# Substitutions in a nanobody against an ACT domain-containing protein

Target, an ACT domain-containing protein from Pseudomonadota (possibly one domain of it): MTATLVVALEVARALHAGDPASQLLRTIRDAGAQLYPMPAFAPGEPGERTFLIEAPPGSEAALCAKLLRMRGVEACYVKPQDAPP

Starting nanobody: QVQLQESGGGLVQAGGSLRLSCAASGSISSRYLKGWYRQAPGKEREFVAAILRRGSANYADSVKGRFTISRDNAKNTVYLQMNSLKPEDTAVYYCAVIPPVDDNANYWGQGTQVTVSS

Backbone model:
Amino acid sequence: MTATLVVALEVARALHAGDPASQLLRTIRDAGAQLYPMPAFAPGEPGERTFLIEAPPGSEAALCAKLLRMRGVEACYVKPQDAPP
Amino acid sequence: QVQLQESGGGLVQAGGSLRLSCAASGSISSRYLKGWYRQAPGKEREFVAAILRRGSANYADSVKGRFTISRDNAKNTVYLQMNSLKPEDTAVYYCAVIPPVDDNANYWGQGTQVTVSS
């Protein structure tokens, strides 16, 4: 499963810039997860506020709960994997 | 240098199937997602499918149940099986890699045309 993260615009801009001071990025990395631009949009859209999280299996909900308490996080929810090939 | 090469496009009647392949030459980070996008004439490029590092798949709603993404890591290749094709699926299909936000590498293939006739 993956998680979907939605953030305020200013936070999104910092994430797209790869800001090393981002507390959100550090929290995601410390959980063993990776953050990607939402694939539904072309890469390089710095105003897009939706992101995809790939976390260790079974850790997605706990990570979302932690992120939801952070400044600028508007939503975080777990999305079931689509049917395998 | 890394190159992505798509193959498998062509002309097919509605209801038919095609299998696209994307072979990568060179070294691509294991942290990158691999995926397919498409662009129809006069429209913006849109997401089709991606496969994550741990093997999870993600699809656009318009293709769920009809398209299947898969990979062969030994061949450094990603596939898109397209079934029940519709005229609305007509587009140039691009293979791409999607880096994590802390990486700015971005690679696209040249595209392969898929044309679905009614």

In the starting model, the nanobody's CDR1 and CDR3 loops meet the target strand carrying Q34, L35 and Y36. CDR2 lies against target E54 and the tail around D82, while framework residues reach the target's P39 loop. Numbering is sequential along each chain, with no antibody scheme.

All structures and binding effects here come from computation, not experiment. Each mutant is built from the reference, the best design so far, and compared with it.

## R31K and R54L

Is this pair predicted to be favourable for binding? It is neutral, and the reference stays.

Binder K31 keeps its backbone hydrogen bond to target Y36 but loses arginine's hydrogen bond and packing with target Q34. Binder L54 still holds target E54 but leaves P56. Neither arginine seems essential.

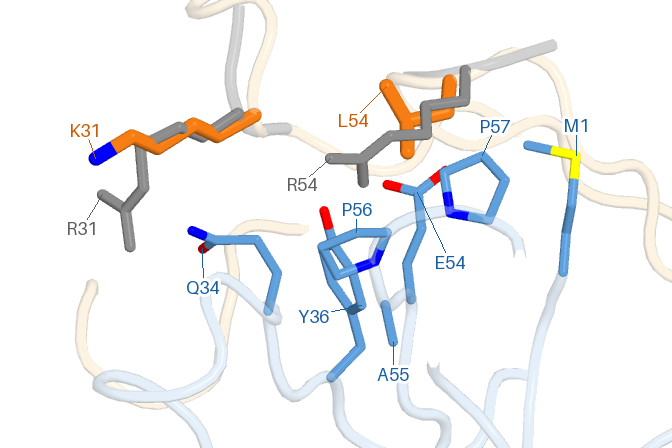
R54L and R31K near target Q34, Y36, E54 and P56, with old side chains gray, new ones orange and target residues blue. Throughout, dashed lines are the polar contacts of just the one model drawn; the discussion ignores those that don't recur across predictions.

## L52F and R53S

What is the predicted impact on binding strength? There is essentially none, so neither substitution is kept.

The larger binder F52 adds target T2 and Y36 to its packing against target L52 and E54, and binder S53 gains a hydrogen bond to E54. Binder A57 loses its backbone pairing with target D82, which may offset those gains.

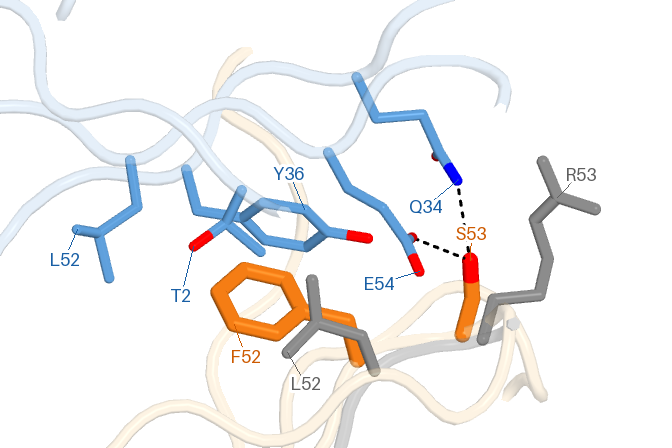
L52F and R53S with target T2, Y36, L52 and E54.

## R53L and A57I

Suppose both are present: is the nanobody expected to bind more poorly? No, it is expected to bind better, and this mutant becomes the reference.

Binder L53 keeps the backbone hydrogen bond to target E54 and now rests against target Q34. Binder I57 pairs with the backbone of target D82, as alanine did. Between them, binder G55 and S56 gain hydrogen bonds to E54, suggesting that CDR2 sits more snugly, though neither substitution can be credited alone.

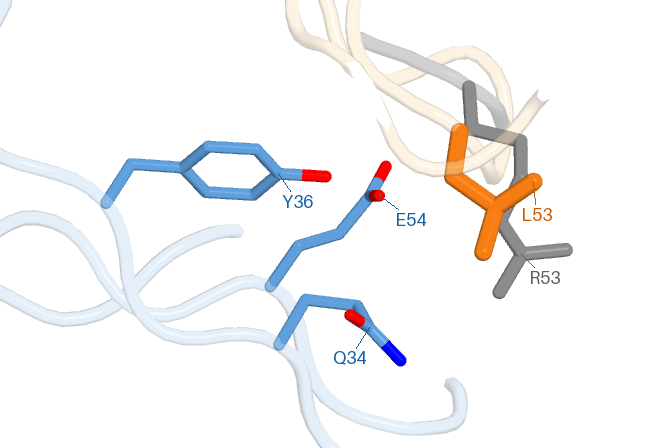
R53L with target Q34, Y36 and E54.

## Y59M and N106G

True or false: this mutant is predicted to outperform the reference. False, the two tie, and the reference stands.

Binder M59 still lies against target D82, but its backbone hydrogen bond moves to target K79, and binder I57 loses its pairing with D82. Binder position 106 gives up only a glancing contact with target P43. Contacts seem to be exchanged without net gain.

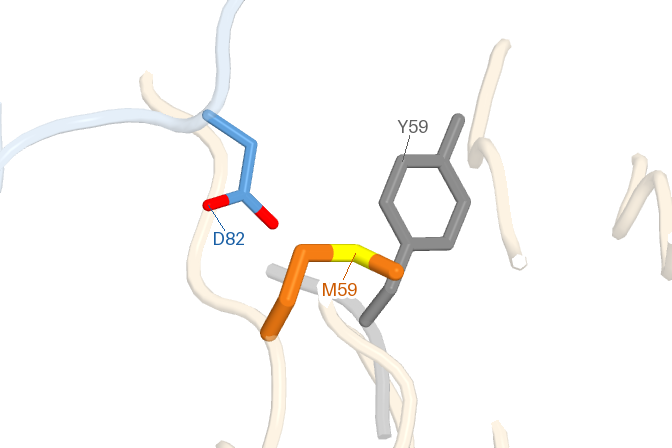
Y59M beside target D82.

## L33F and D102V

Do these substitutions compromise predicted binding? Yes, severely, and both are dropped.

In the reference, binder L33 sits against target Y36 and P39, and binder D102 forms a salt bridge with target R29. The mutant has no reliable modelled pose, so explanations are tentative. A rigid phenyl ring may crowd position 33, while valine offers R29 no polar partner.

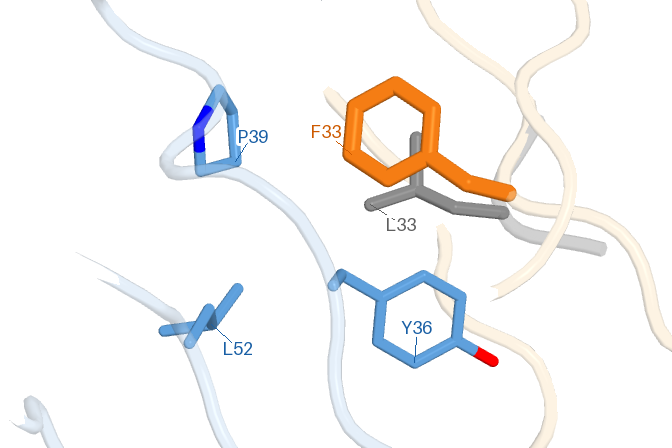
L33F with target Y36, P39 and L52.

## R31Y and P100N

Is this a favourable change in the model? No, it is unfavourable and is discarded.

The substitutions remove binder R31's hydrogen bond to target Q34 and binder P100's packing on target Y36, and the complex cannot be placed with confidence. Since R31K loses that hydrogen bond without evident cost, tyrosine's bulk or the loss of proline's rigidity is a likelier cause.

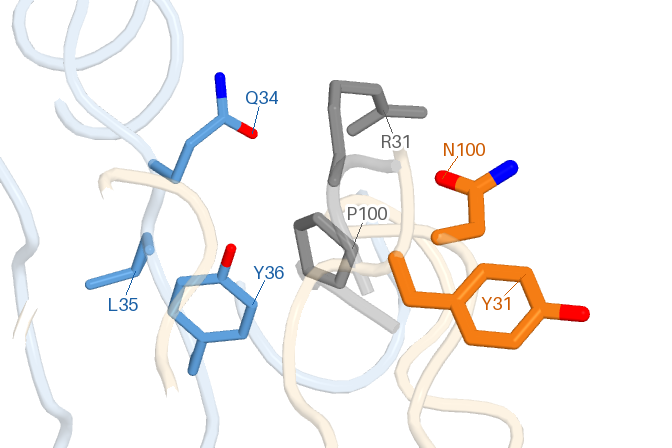
R31Y and P100N, laid onto the earlier design's pose, with target Q34, L35 and Y36.

## G55L and V101I

How does predicted binding strength respond? It decreases, so the reference is unchanged.

Binder G55 hydrogen-bonds to target E54 through its backbone. Binder V101 pairs with the backbone of target L35 and nestles among L25, Y36, P37 and F51. The mutant's pose is uncertain. Leucine may strain the CDR2 turn, or isoleucine may fit the hydrophobic patch badly.

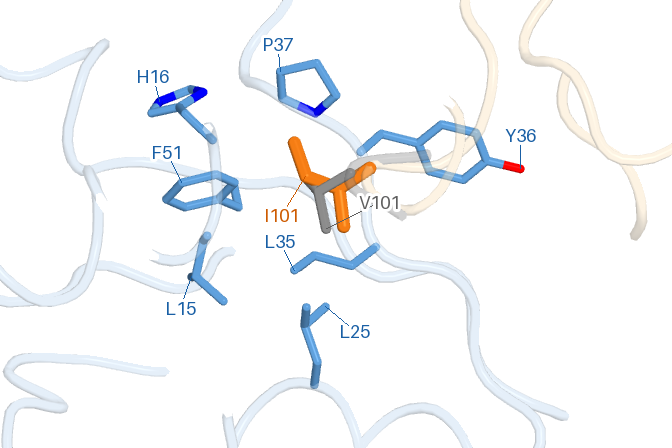
V101I with target L15, L25, L35, Y36, P37 and F51.

## G55D and P99I

With these two in place, would the nanobody be a poorer binder? Yes, poorer by prediction, and neither is retained.

No dependable pose emerges. Aspartate at binder position 55 would bring a negative charge close to target E54, which could repel it. Binder P99 only brushes target Y36 and P37, so any cost of replacing it probably comes through the shape of CDR3.

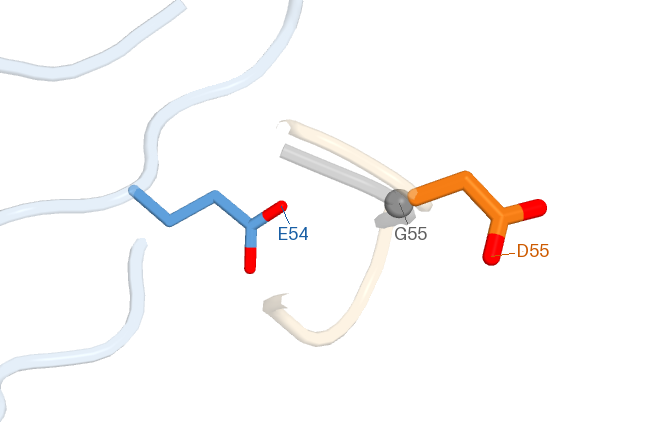
G55D beside target E54.

## P99L and P100I

True or false: this mutant should beat the reference in the model. False, it falls far short and is set aside.

Both binder prolines lie by target Y36, with P100 making the firmer contact. Their replacements are hydrophobic too, yet no convincing pose is found. Proline restricts the backbone, so the pair plausibly holds CDR3 in shape for neighbouring V101 to meet the target.

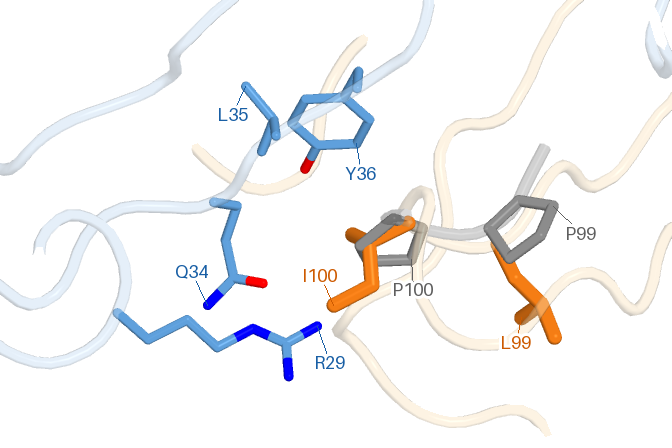
P100I and P99L with target R29, Q34, L35 and Y36.

## R31K and N58K

Does this pair weaken predicted binding? No, it improves it, and the mutant becomes the reference.

Binder K31 loses the hydrogen bond to target Q34 but still packs there and keeps its backbone bond to Y36. Binder N58 only grazes target D82, whereas K58 also brushes target T2, L52, K79 and P80. Binder V101 gains contact with target L15. R31K gives a tie alongside R54L, so N58K may matter here, but these small shifts do not clearly explain the gain.

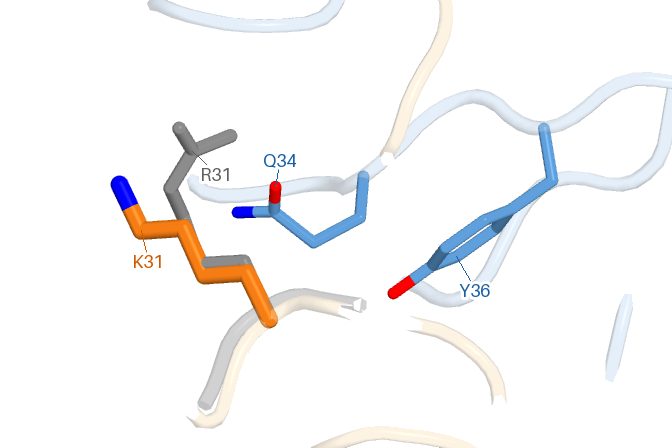
R31K with target Q34 and Y36.

## R54K and I98T

Would you expect this change to be favourable? The prediction is strongly unfavourable, and both substitutions are rejected.

In the reference, binder R54 hydrogen-bonds to the backbone of target G32 and lies along E54, A55 and P56, while binder I98 touches target P43. The mutant has no trustworthy pose. Leucine is tolerated at 54 in an earlier design, so suspicion leans toward the smaller, polar T98, though it is never tested alone.

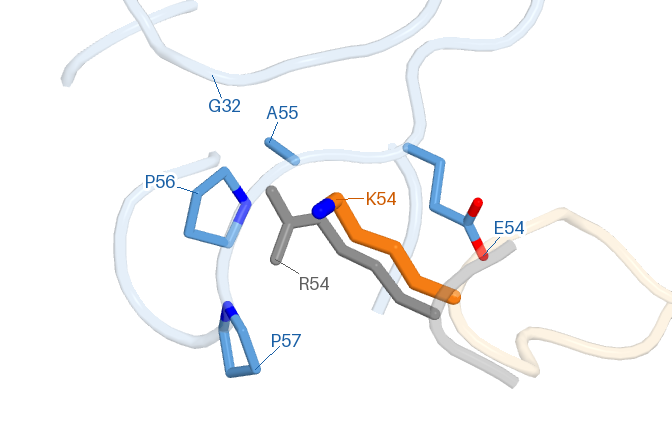
R54K with target G32, E54, A55, P56 and P57.

## Y32A and L33M

What happens to computed binding strength? It increases, and both substitutions are carried forward.

Binder position 32 has only marginal contact with target Y36, before and after. Binder M33 covers target Y36 and P39 as leucine does, and binder I98 gains packing on target P37. Flexible methionine may settle here more easily than phenylalanine, but the contacts change too little to explain the result.

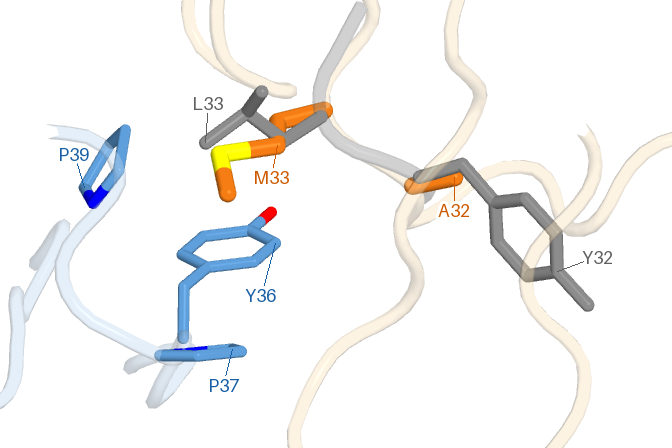
L33M and Y32A with target Y36, P37 and P39.

## K34R and V101M

Suppose these are added: does modelled binding get worse? No, it is about as good as before, and the reference stays.

Binder position 34 has no lasting target contact with either side chain. Binder M101 keeps valine's backbone pairing and hydrophobic contacts and also reaches target H16. The patch evidently accepts a longer, flexible side chain, so size alone is unlikely to explain the mutant containing V101I.

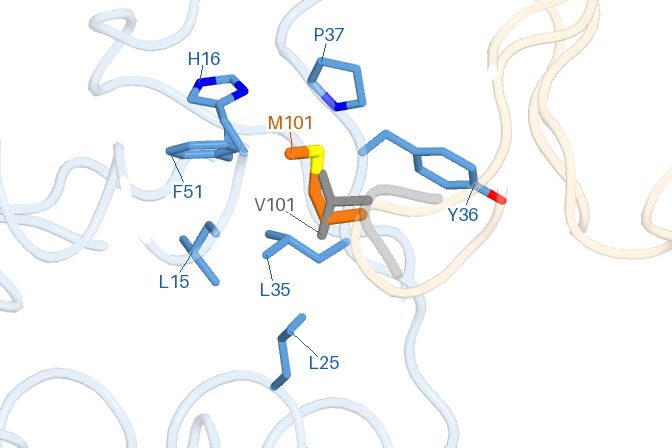
V101M with target L15, H16, L35, Y36, P37 and F51.

## G55S and D102S

True or false: this mutant outperforms the reference in predicted binding. False, they are level, and it is not adopted.

Binder S55 loses glycine's backbone hydrogen bond to target E54. Binder S102 trades aspartate's salt bridge with target R29 for a hydrogen bond and leaves target L25. A small, neutral residue thus seems tolerable at 55, and the salt bridge looks dispensable.

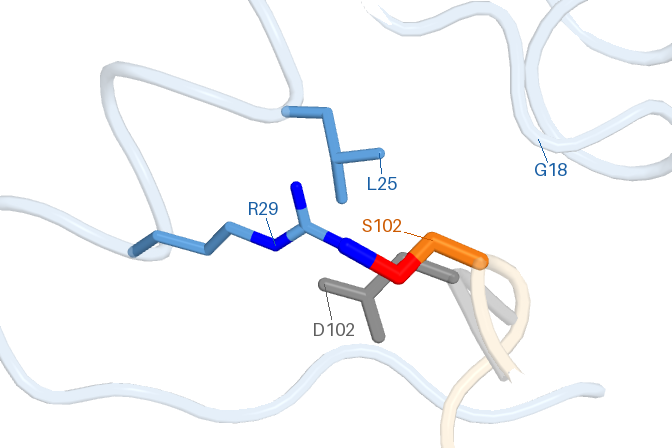
D102S with target G18, L25 and R29.

## L53I and Y59F

Is predicted binding compromised? No, it matches the reference, which is retained.

Binder I53 reproduces leucine's contacts with target Q34 and E54. Binder F59 keeps tyrosine's packing and backbone hydrogen bond with target D82, so the hydroxyl appears to contribute little.

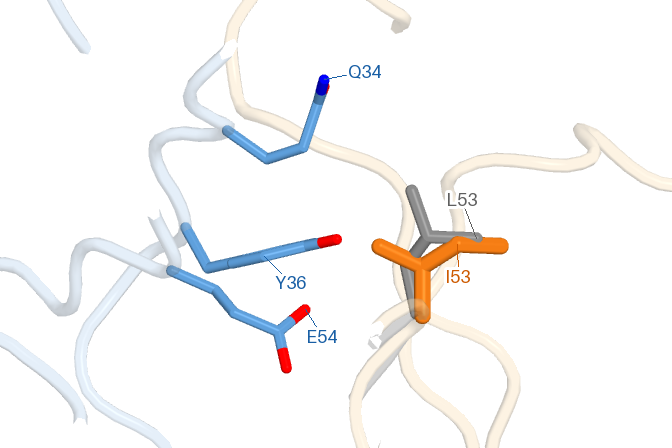
L53I with target Q34, Y36 and E54.

## L52M, R54Y and D102W

Is this trio favourable in the model? Yes, and the mutant becomes the reference.

Binder M52 adds target T2 to its contacts with target Y36, L52 and E54. Binder Y54 keeps arginine's hydrogen bonds and extends its packing to target P57. Binder W102 gives up the salt bridge but spreads over target L25, I28, R29, Q34 and L35. Broader packing probably outweighs that loss and others at binder L53, K58 and I98, though no substitution's share is isolated.

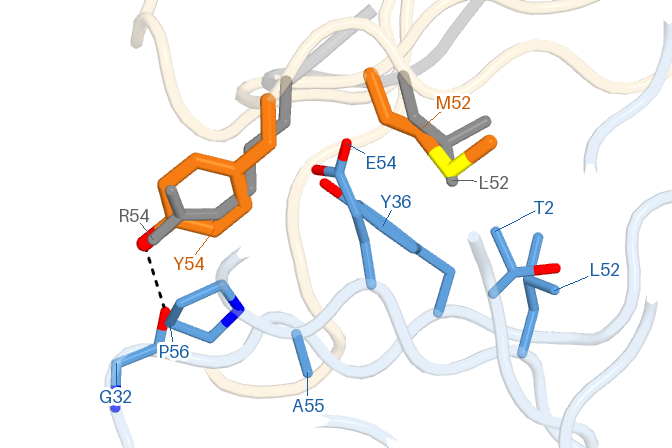
R54Y and L52M with target T2, G32, Y36, L52, E54, A55 and P56.

## M52Y and Y59H

What effect does this pair have on predicted binding strength? It is about unchanged, so the reference stands.

Binder Y52 loses contact with target T2, and binder H59 keeps its backbone hydrogen bond to target D82 but no longer packs there. New hydrogen bonds, from binder K58 to target T2 and binder Y37 to the backbone of target P39, may compensate.

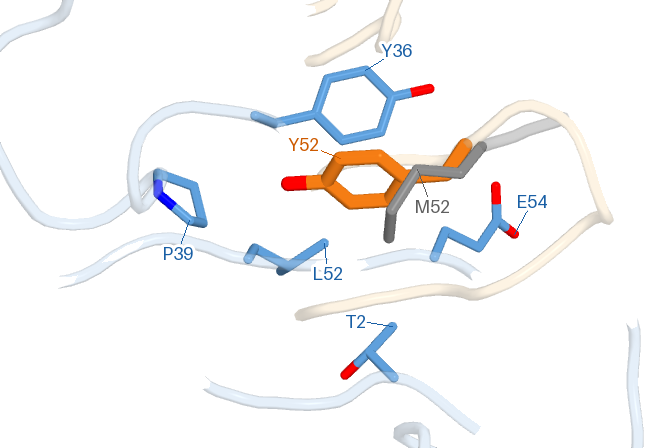
M52Y with target T2, Y36, P39, L52 and E54.

## What this target wants from a binder

The best design overall: QVQLQESGGGLVQAGGSLRLSCAASGSISSKAMKGWYRQAPGKEREFVAAIMLYGSIKYADSVKGRFTISRDNAKNTVYLQMNSLKPEDTAVYYCAVIPPVWDNANYWGQGTQVTVSS

It carries R31K, Y32A, L33M, L52M, R53L, R54Y, A57I, N58K and D102W. It is predicted to bind far better than the start, with a confidently modelled interface.

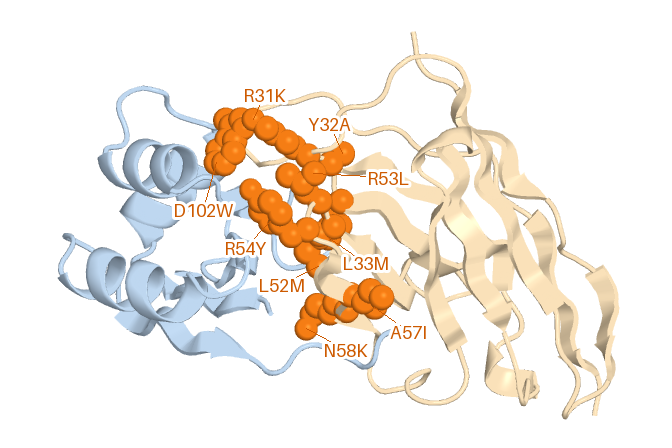
The whole final complex, with the target pale blue, the binder pale orange and side chains that differ from the start as orange spheres.

The predictions favour hydrophobic cover around the target's Q34–Y36 strand. In binder CDR3, that means valine or methionine at 101, paired with the backbone of target L35, and tryptophan at 102, reaching the helix at target L25, I28 and R29. In CDR1, lysine suits 31 and methionine suits 33.

In CDR2, they favour hydrophobic side chains at binder 52 and 53, tyrosine at 54 along target E54–P57, and glycine or serine at 55. Hydrogen bonds, many from the binder backbone, hold target E54 and D82, and binder K64 adds a salt bridge to D82. Binder position 59 accepts varied side chains.

The clearest predicted hazard is replacing the binder's prolines at 99 and 100. Leucine or aspartate at 55 also looks risky, as do Y31, F33, K54, T98, I101 and V102 in the binder, though each appears only alongside another substitution and may not be the cause.